Designing a minibinder against the putative HTH-type transcriptional regulator YtcD

The surface of YtcD that this binder covers is mostly helical, with aromatic and aliphatic side chains lying among charged ones. Every structure here is modelled, and each stated effect on binding comes from computation, not measurement.

The target sequence, which may be a single domain of the protein, is: MSEPIASLWRLPGMQDCPVADTLKSIGGKHTPRVLHCLTARDHHFLELQRTLKPISRKVLTQELRHLEEIGLVARTETDDAHRRVRYALTPKGRSLTEILGRVYLWAVEHHGSEAASAA

The 85-residue starting binder is: SNEISRVIGPLRIRVRQVGDRLLVKVNDRPQVSLPKDDDGAMHLEMKLTILATFNLRREADEREFYRFLREIGKKFGIEIPDLGQ

Computed backbone of the complex, before any changes:
């Protein structure tokens, strides 16, 4: 197994490569789909839940809190008649989601030829 | 056993049903075989929308793209996530 790129990019004072840290922080099962949905536009919680189903309210709440904590997603209250909350990608989140989109295309297309019969 | 295709900007998109599978081809990229169910619809939407985001620059092409996604859903009787329009 060849040396991973992550080990080549150690920064002074860090125990792990920043790529490894990034991958760990976005390793949630639903993270790619949440970020993908928000690429198109902001979403209310219920819109996200419907698009991502099956996903429980508890799991989606945990994913969104985590993504907010690491700065990829921002939460805003909209027009206060109903005090609805919308979720949107931050600029950091949008740039990382673009990279994840390329990884997704690579994965589905390169593994798809061998995994096509998995269905 | 049916097919739908469209050229939208630089994207040549073809979706064809063979049995219970949808075969998705975009330009010279590898064809992907997806199940004709909710999981396949999700992957079809993700692949196509990601490629559209990277390649479409005009609002008219983006509108046509989301319209085409809805047409795919209608043609094959699958529920494609409505992220655009």
């Amino acid at each position: 197994m060849s040396e991973p790129i992550a080990s080549l990019w150690r920064l002074p004072g860090m125990q792990d490569c920043p790529v490894a840290d990034t991958l760990k922080s976005i390793g949630g099962k639903h993270t790619p789909r949440v970020l993908h949905c928000l690429t198109a536009r902001d979403h209310h919680f219920l819109e996200l839940q419907r698009t991502l189903k099956p996903i429980s309210r508890k799991v989606l709440t945990q994913e969104l809190r985590h993504l907010e904590e690491i700065g990829l997603v921002a939460r805003t209250e909209t027009d206060d008649a109903h005090r609805r909350v919308r979720y949107a990608l931050t600029p950091k989140g949008r740039s990382l989601t673009e990279i994840l989109g390329r990884v997704y295309l690579w994965a589905v297309e390169h593994h798809g030829s061998e995994a096509a019969s998995a269905a | 056993s049916n097919e739908i295709s469209r050229v939208i900007g630089p994207l040549r998109i073809r979706v064809r049903q063979v049995g219970d599978r949808l075969l998705v081809k975009v330009n010279d990229r590898p064809q992907v075989s997806l199940p004709k169910d909710d999981d396949g619809a999700m992957h079809l939407e993700m692949k196509l929308t990601i490629l559209a985001t990277f390649n479409l620059r005009r609002e008219a092409d983006e509108r046509e793209f989301y319209r085409f996604l809805r047409e795919i859903g209608k043609k094959f009787g699958i529920e494609i996530p409505d992220l655009g329009q």

The binder's first helix lays M46, I50, L51 and F54 across a patch that includes target H36, Y104 and L105. Each variant is compared with the parent sequence, the best design so far. Substitutions are always in the binder, and target residues are labelled as such.

Assuming the binder acquires M42->W + L83->D, the complex is predicted to be much less stable. In the parent, helix residue M42 rests on target R33 and loop residue L83 on target C37. The variant cannot be placed reliably, so neither substitution can be singled out.

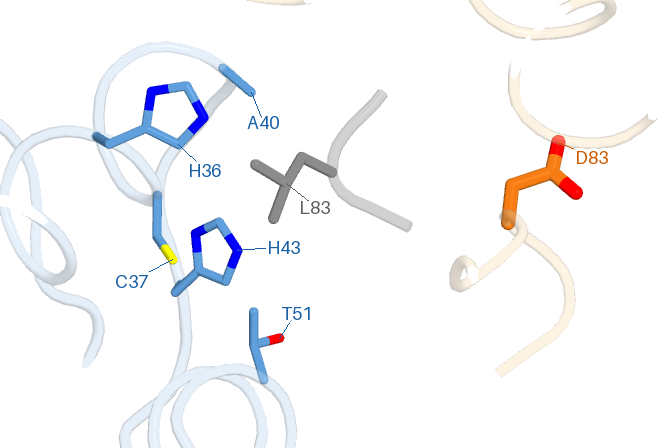
L83->D, laid onto the parent's pose near target H36, C37 and T51, with the old side chain gray, the new one orange and target residues blue. Throughout, dashed lines are the polar contacts of just the one model drawn; the discussion ignores those that don't recur across predictions.

With T53->R, the binder is modelled to hold the target far less firmly. T53, in the first helix, has no steady target partner, and the arginine variant finds no dependable binding position. The contacts do not explain the loss.

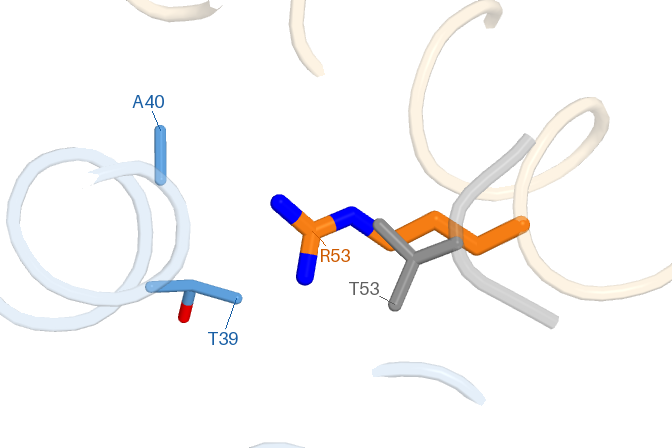
T53->R beside target T39 and A40.

My read on P35->S + L51->V is a large predicted loss in affinity. P35 in the fourth strand makes no lasting contact, while helix residue L51 touches target L105. The shorter valine may fail to reach that leucine, but the variant's placement is uncertain, and losing the proline could also matter.

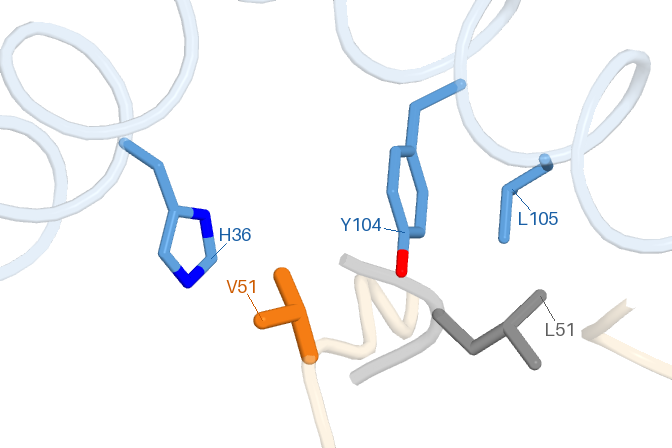
L51->V, laid onto the parent's pose near target Y104 and L105.

If the binder takes on Q31->F, the complex is expected to be far less stable. This loop glutamine has no consistent target contact, and the variant yields no trustworthy arrangement, leaving the cause unclear.

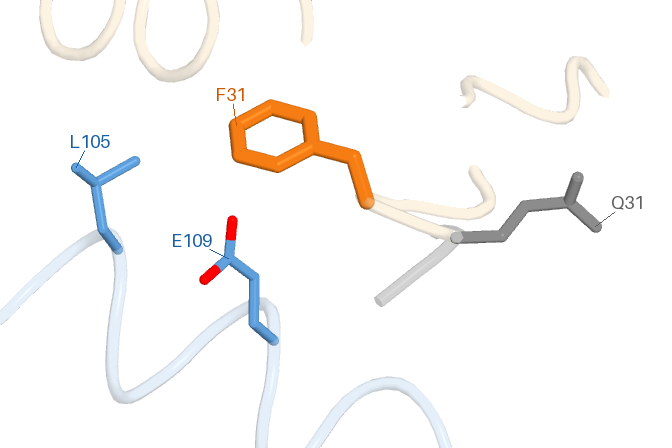
Q31->F, laid onto the parent's pose near target L105 and E109.

With K47->F, the binder is predicted to hold the target more firmly. The helix lysine gives up a salt bridge to target E109, and the phenylalanine lies against target L105, V108 and E109. Binder V32 also gains contact with target V108. Covering this largely nonpolar patch seems to be worth more than the charge pair. This variant becomes the parent sequence.

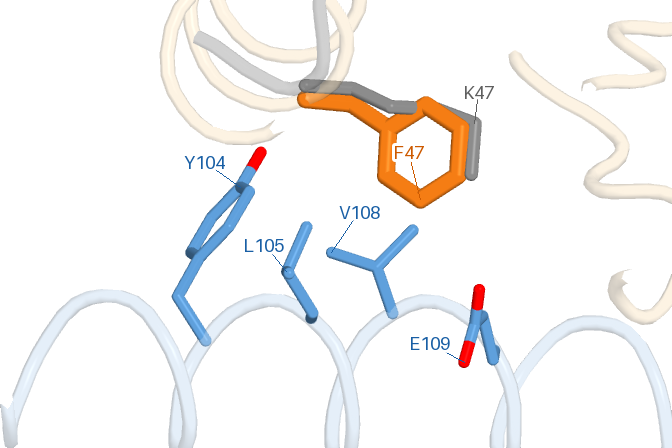
K47->F among target Y104, L105, V108 and E109.

For V32->T + L83->M, the prediction reads as a large loss in affinity. In the fourth strand, threonine keeps valine's contact with target V108 but loses target E109. Methionine keeps leucine's contacts with target C37 and T51 but loses target H36. The binder shifts, picking up target A115, A116 and A119, while its H43 loses hydrogen bonding to target Y104. The alanine contacts appear to be poor compensation.

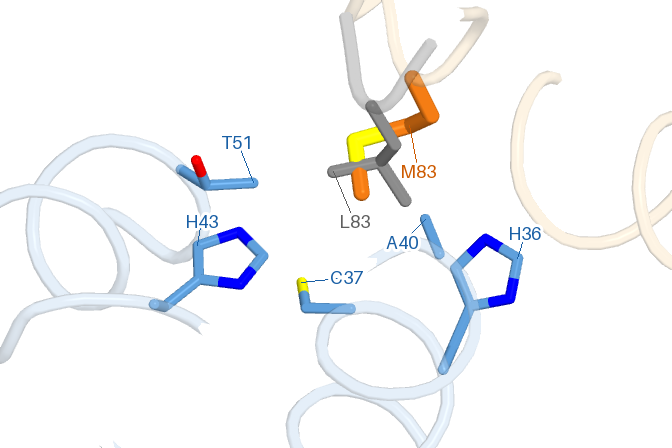
L83->M near target H36, C37 and T51.

Assuming the binder acquires V32->F + L83->I, the modelled complex is less stable. F32 touches target V108 but no longer target E109, and I83 trades target T51 for target A40. Binder P30 and F47 also let go of target E109, so looser packing around that glutamate may contribute.

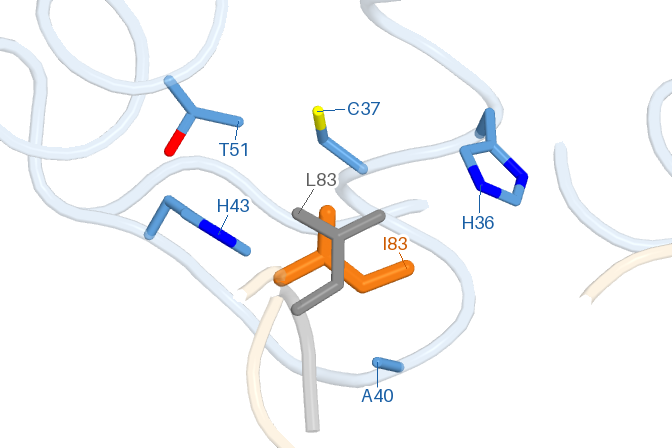
L83->I near target H36, C37, A40 and T51.

With M42->D, the binder is expected to hold the target much less firmly. Aspartate keeps methionine's contact with target R33 and adds a salt bridge to it. However, binder V32 loses target V108 and E109, and binder H43 loses its backbone hydrogen bond to target Y104. An attractive local charge pair can apparently come at the expense of the wider fit.

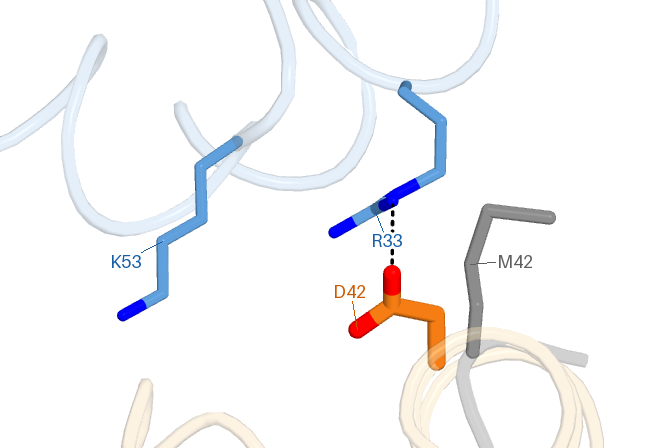
M42->D beside target R33 and K53.

My read on M42->W + L83->D, now made in the parent carrying F47, is a predicted loss in affinity. Tryptophan extends beyond target R33 to target T51 and L52. D83 retains target T51 and makes a backbone hydrogen bond to target R41, but gives up leucine's packing against target H36 and C37. A carboxylate is plausibly a poor match for that surface.

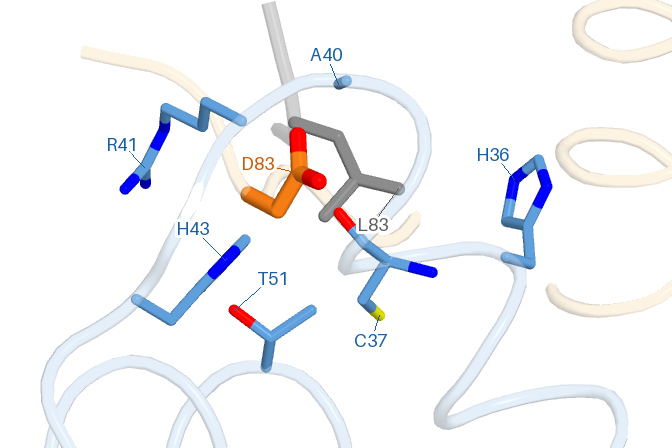
L83->D near target H36, C37, R41 and T51.

Given Q31->Y + H43->W, the complex is computed to be less stable. Position 31 still has no steady partner. Tryptophan stays against target Y104 but lacks the hydrogen bonds that binder H43 makes to it. That may be the cost, despite a new salt bridge from binder E79 to target K53, although Y31 could contribute too.

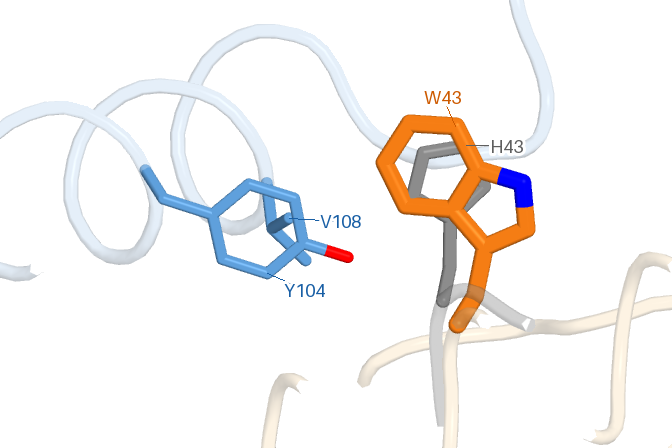
H43->W beside target Y104 and V108.

With P30->R + F47->Q, the binder's predicted hold is far weaker. In the parent, loop residue P30 touches target E109, and F47 covers target L105, V108 and E109. The variant has no reliable placement. Removing the ring is a reasonable suspect, but its effect is not isolated.

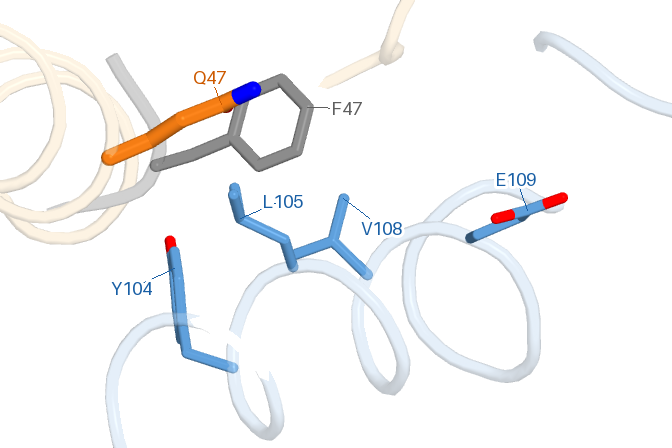
F47->Q among target Y104, L105, V108 and E109.

For R29->Y, I read the prediction as a loss in affinity. The loop arginine lies against target E109 and forms a salt bridge with it, whereas tyrosine only grazes target L105. Binder V32 and F47 also lose target E109, suggesting that the arginine helps hold this edge together.

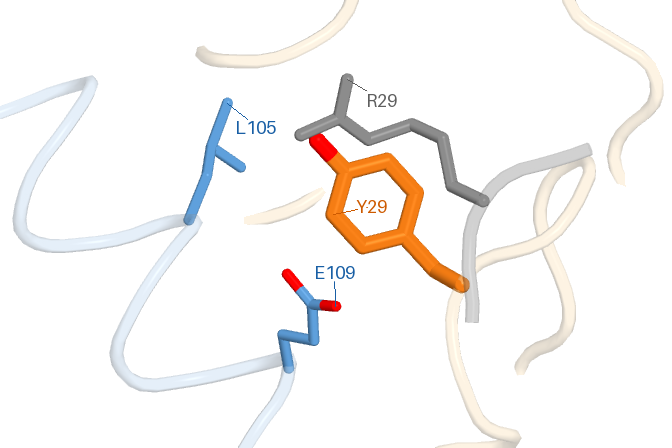
R29->Y near target L105 and E109.

Assuming the binder acquires M42->W alone, the complex is predicted to be more stable. Methionine touches only target R33, while the broad indole also reaches target C37, T51 and L52. Binder D39 gains a salt bridge to target R33. Since M42->W + L83->D does worse in this same parent, the aspartate is the likely liability in that pair. W42 is carried forward.

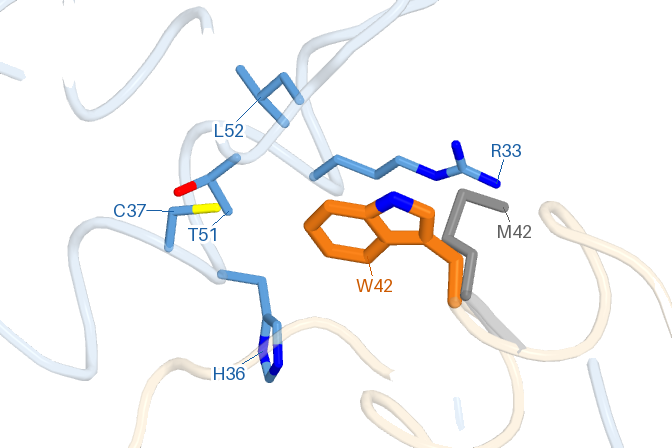
M42->W among target R33, C37, T51 and L52.

With F47->Y + L83->F, the modelled binder holds the target more firmly. Tyrosine preserves the ring's contacts with target L105, V108 and E109 and adds a hydrogen bond to that glutamate. L83 touches only target C37 in this parent, whereas F83 spans target H36, C37, A40 and T51, with a backbone hydrogen bond to target R41. Either substitution could supply the gain, and both join the parent sequence.

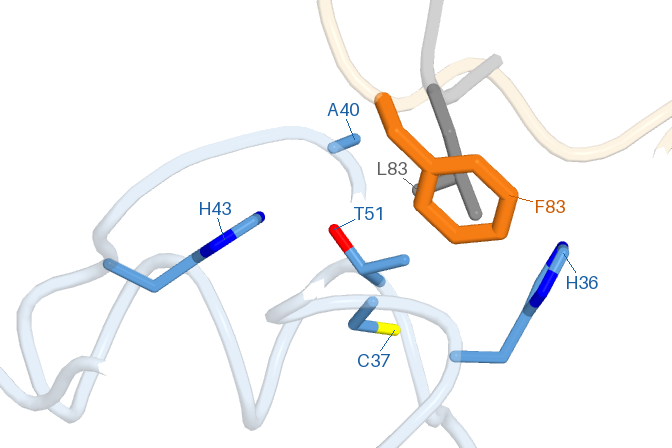
L83->F among target H36, C37, A40 and T51.

My read on H43->D + T53->R is a predicted gain in affinity. Binder D43 gives up histidine's packing against target Y104 but keeps the hydrogen bonds, and binder R53 reaches target T39, which threonine does not. T53->R alone is strongly unfavorable in the starting design, so its effect may depend on D43 or on the intervening substitutions. The pair is carried forward.

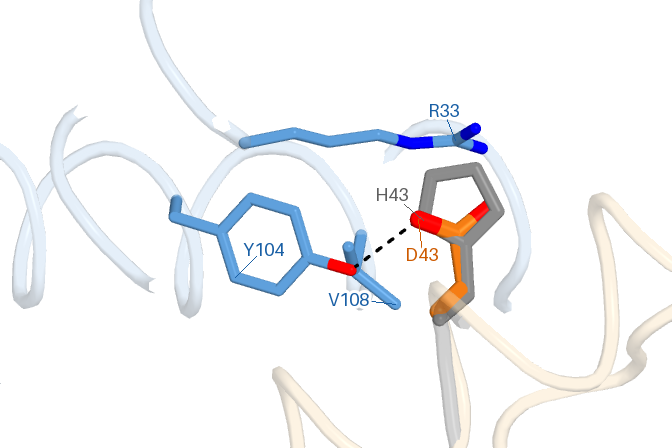
H43->D near target R33, Y104 and V108.

If the binder takes on Q31->L, the complex is expected to be much less stable. Glutamine brushes target G112, S113 and A116, and leucine only the first of these. Binder V32 loses target E109, and binder D43 exchanges its hydrogen bonds to target Y104 for a salt bridge to target R33. Although W42 gains contacts, the changes suggest that Q31 indirectly supports a better overall fit.

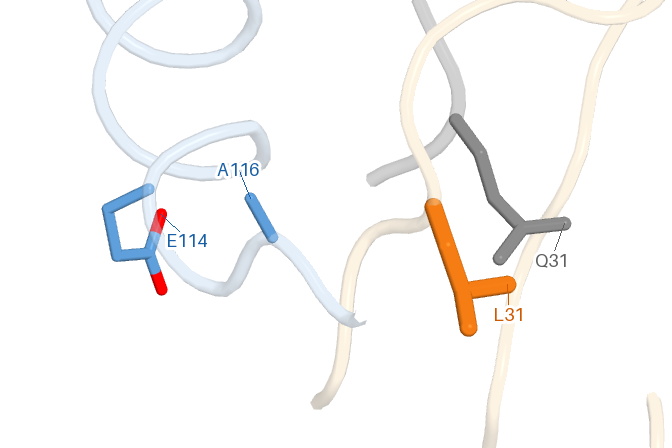
Q31->L near target E114 and A116.

With P30->R + W42->Y, the binder is predicted to hold the target less firmly. R30 keeps proline's contact with target E109 and adds hydrogen bonds, but binder R29 and V32 lose their packing there. The smaller Y42 retains target R33 without reaching target T51 or L52, and binder D43 loses a hydrogen bond to target Y104. Either substitution may be responsible.

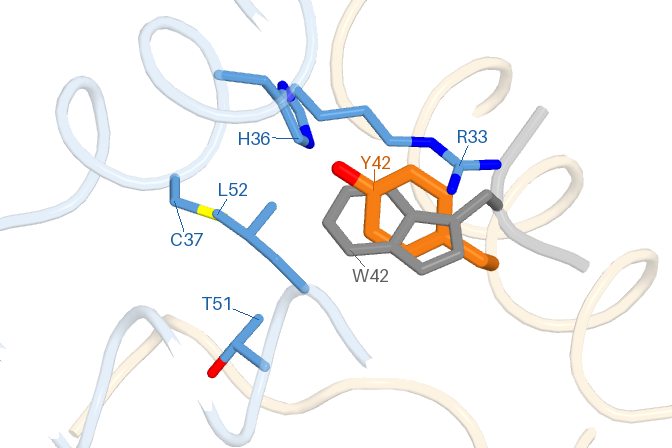
W42->Y near target R33, T51 and L52.

The best design overall carries M42->W + H43->D + K47->Y + T53->R + L83->F. Its interface is confidently modelled, and its predicted binding is far better than that of the starting design.

Its sequence is: SNEISRVIGPLRIRVRQVGDRLLVKVNDRPQVSLPKDDDGAWDLEMYLTILARFNLRREADEREFYRFLREIGKKFGIEIPDFGQ

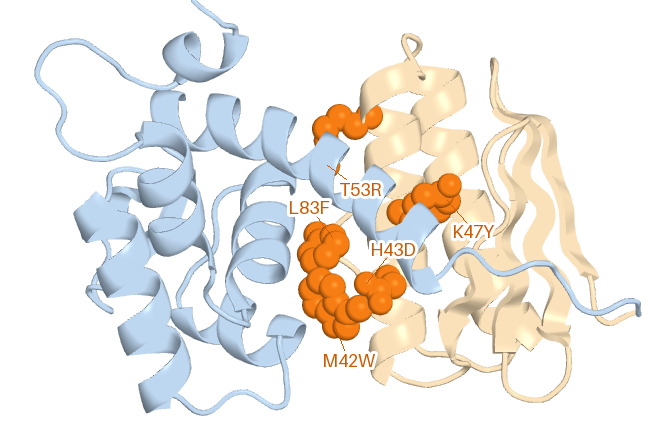
The final complex, with the target pale blue, the binder pale orange and side chains that differ from the start as orange spheres.

The predictions favor a binder whose first helix lays nonpolar M46, I50, L51 and F54 over target H36, G101, Y104 and L105, with aromatic side chains extending that cover. The clearest evidence supports tryptophan at binder position 42, reaching target T51 and L52, and a ring at 47, over target L105 and V108. The hydroxyl of Y47, F83 against target H36 and C37, and D43 with R53 are supported only as parts of pairs.

Around this core, the predictions favor hydrogen bonds from binder position 43 to target Y104, arginine at 29 paired with target E109, and keeping P30, Q31 and V32. They disfavor aspartate at 42 or 83, hydrophobic replacements for Q31, and new salt bridges that come at the price of established contacts with target Y104 and E109.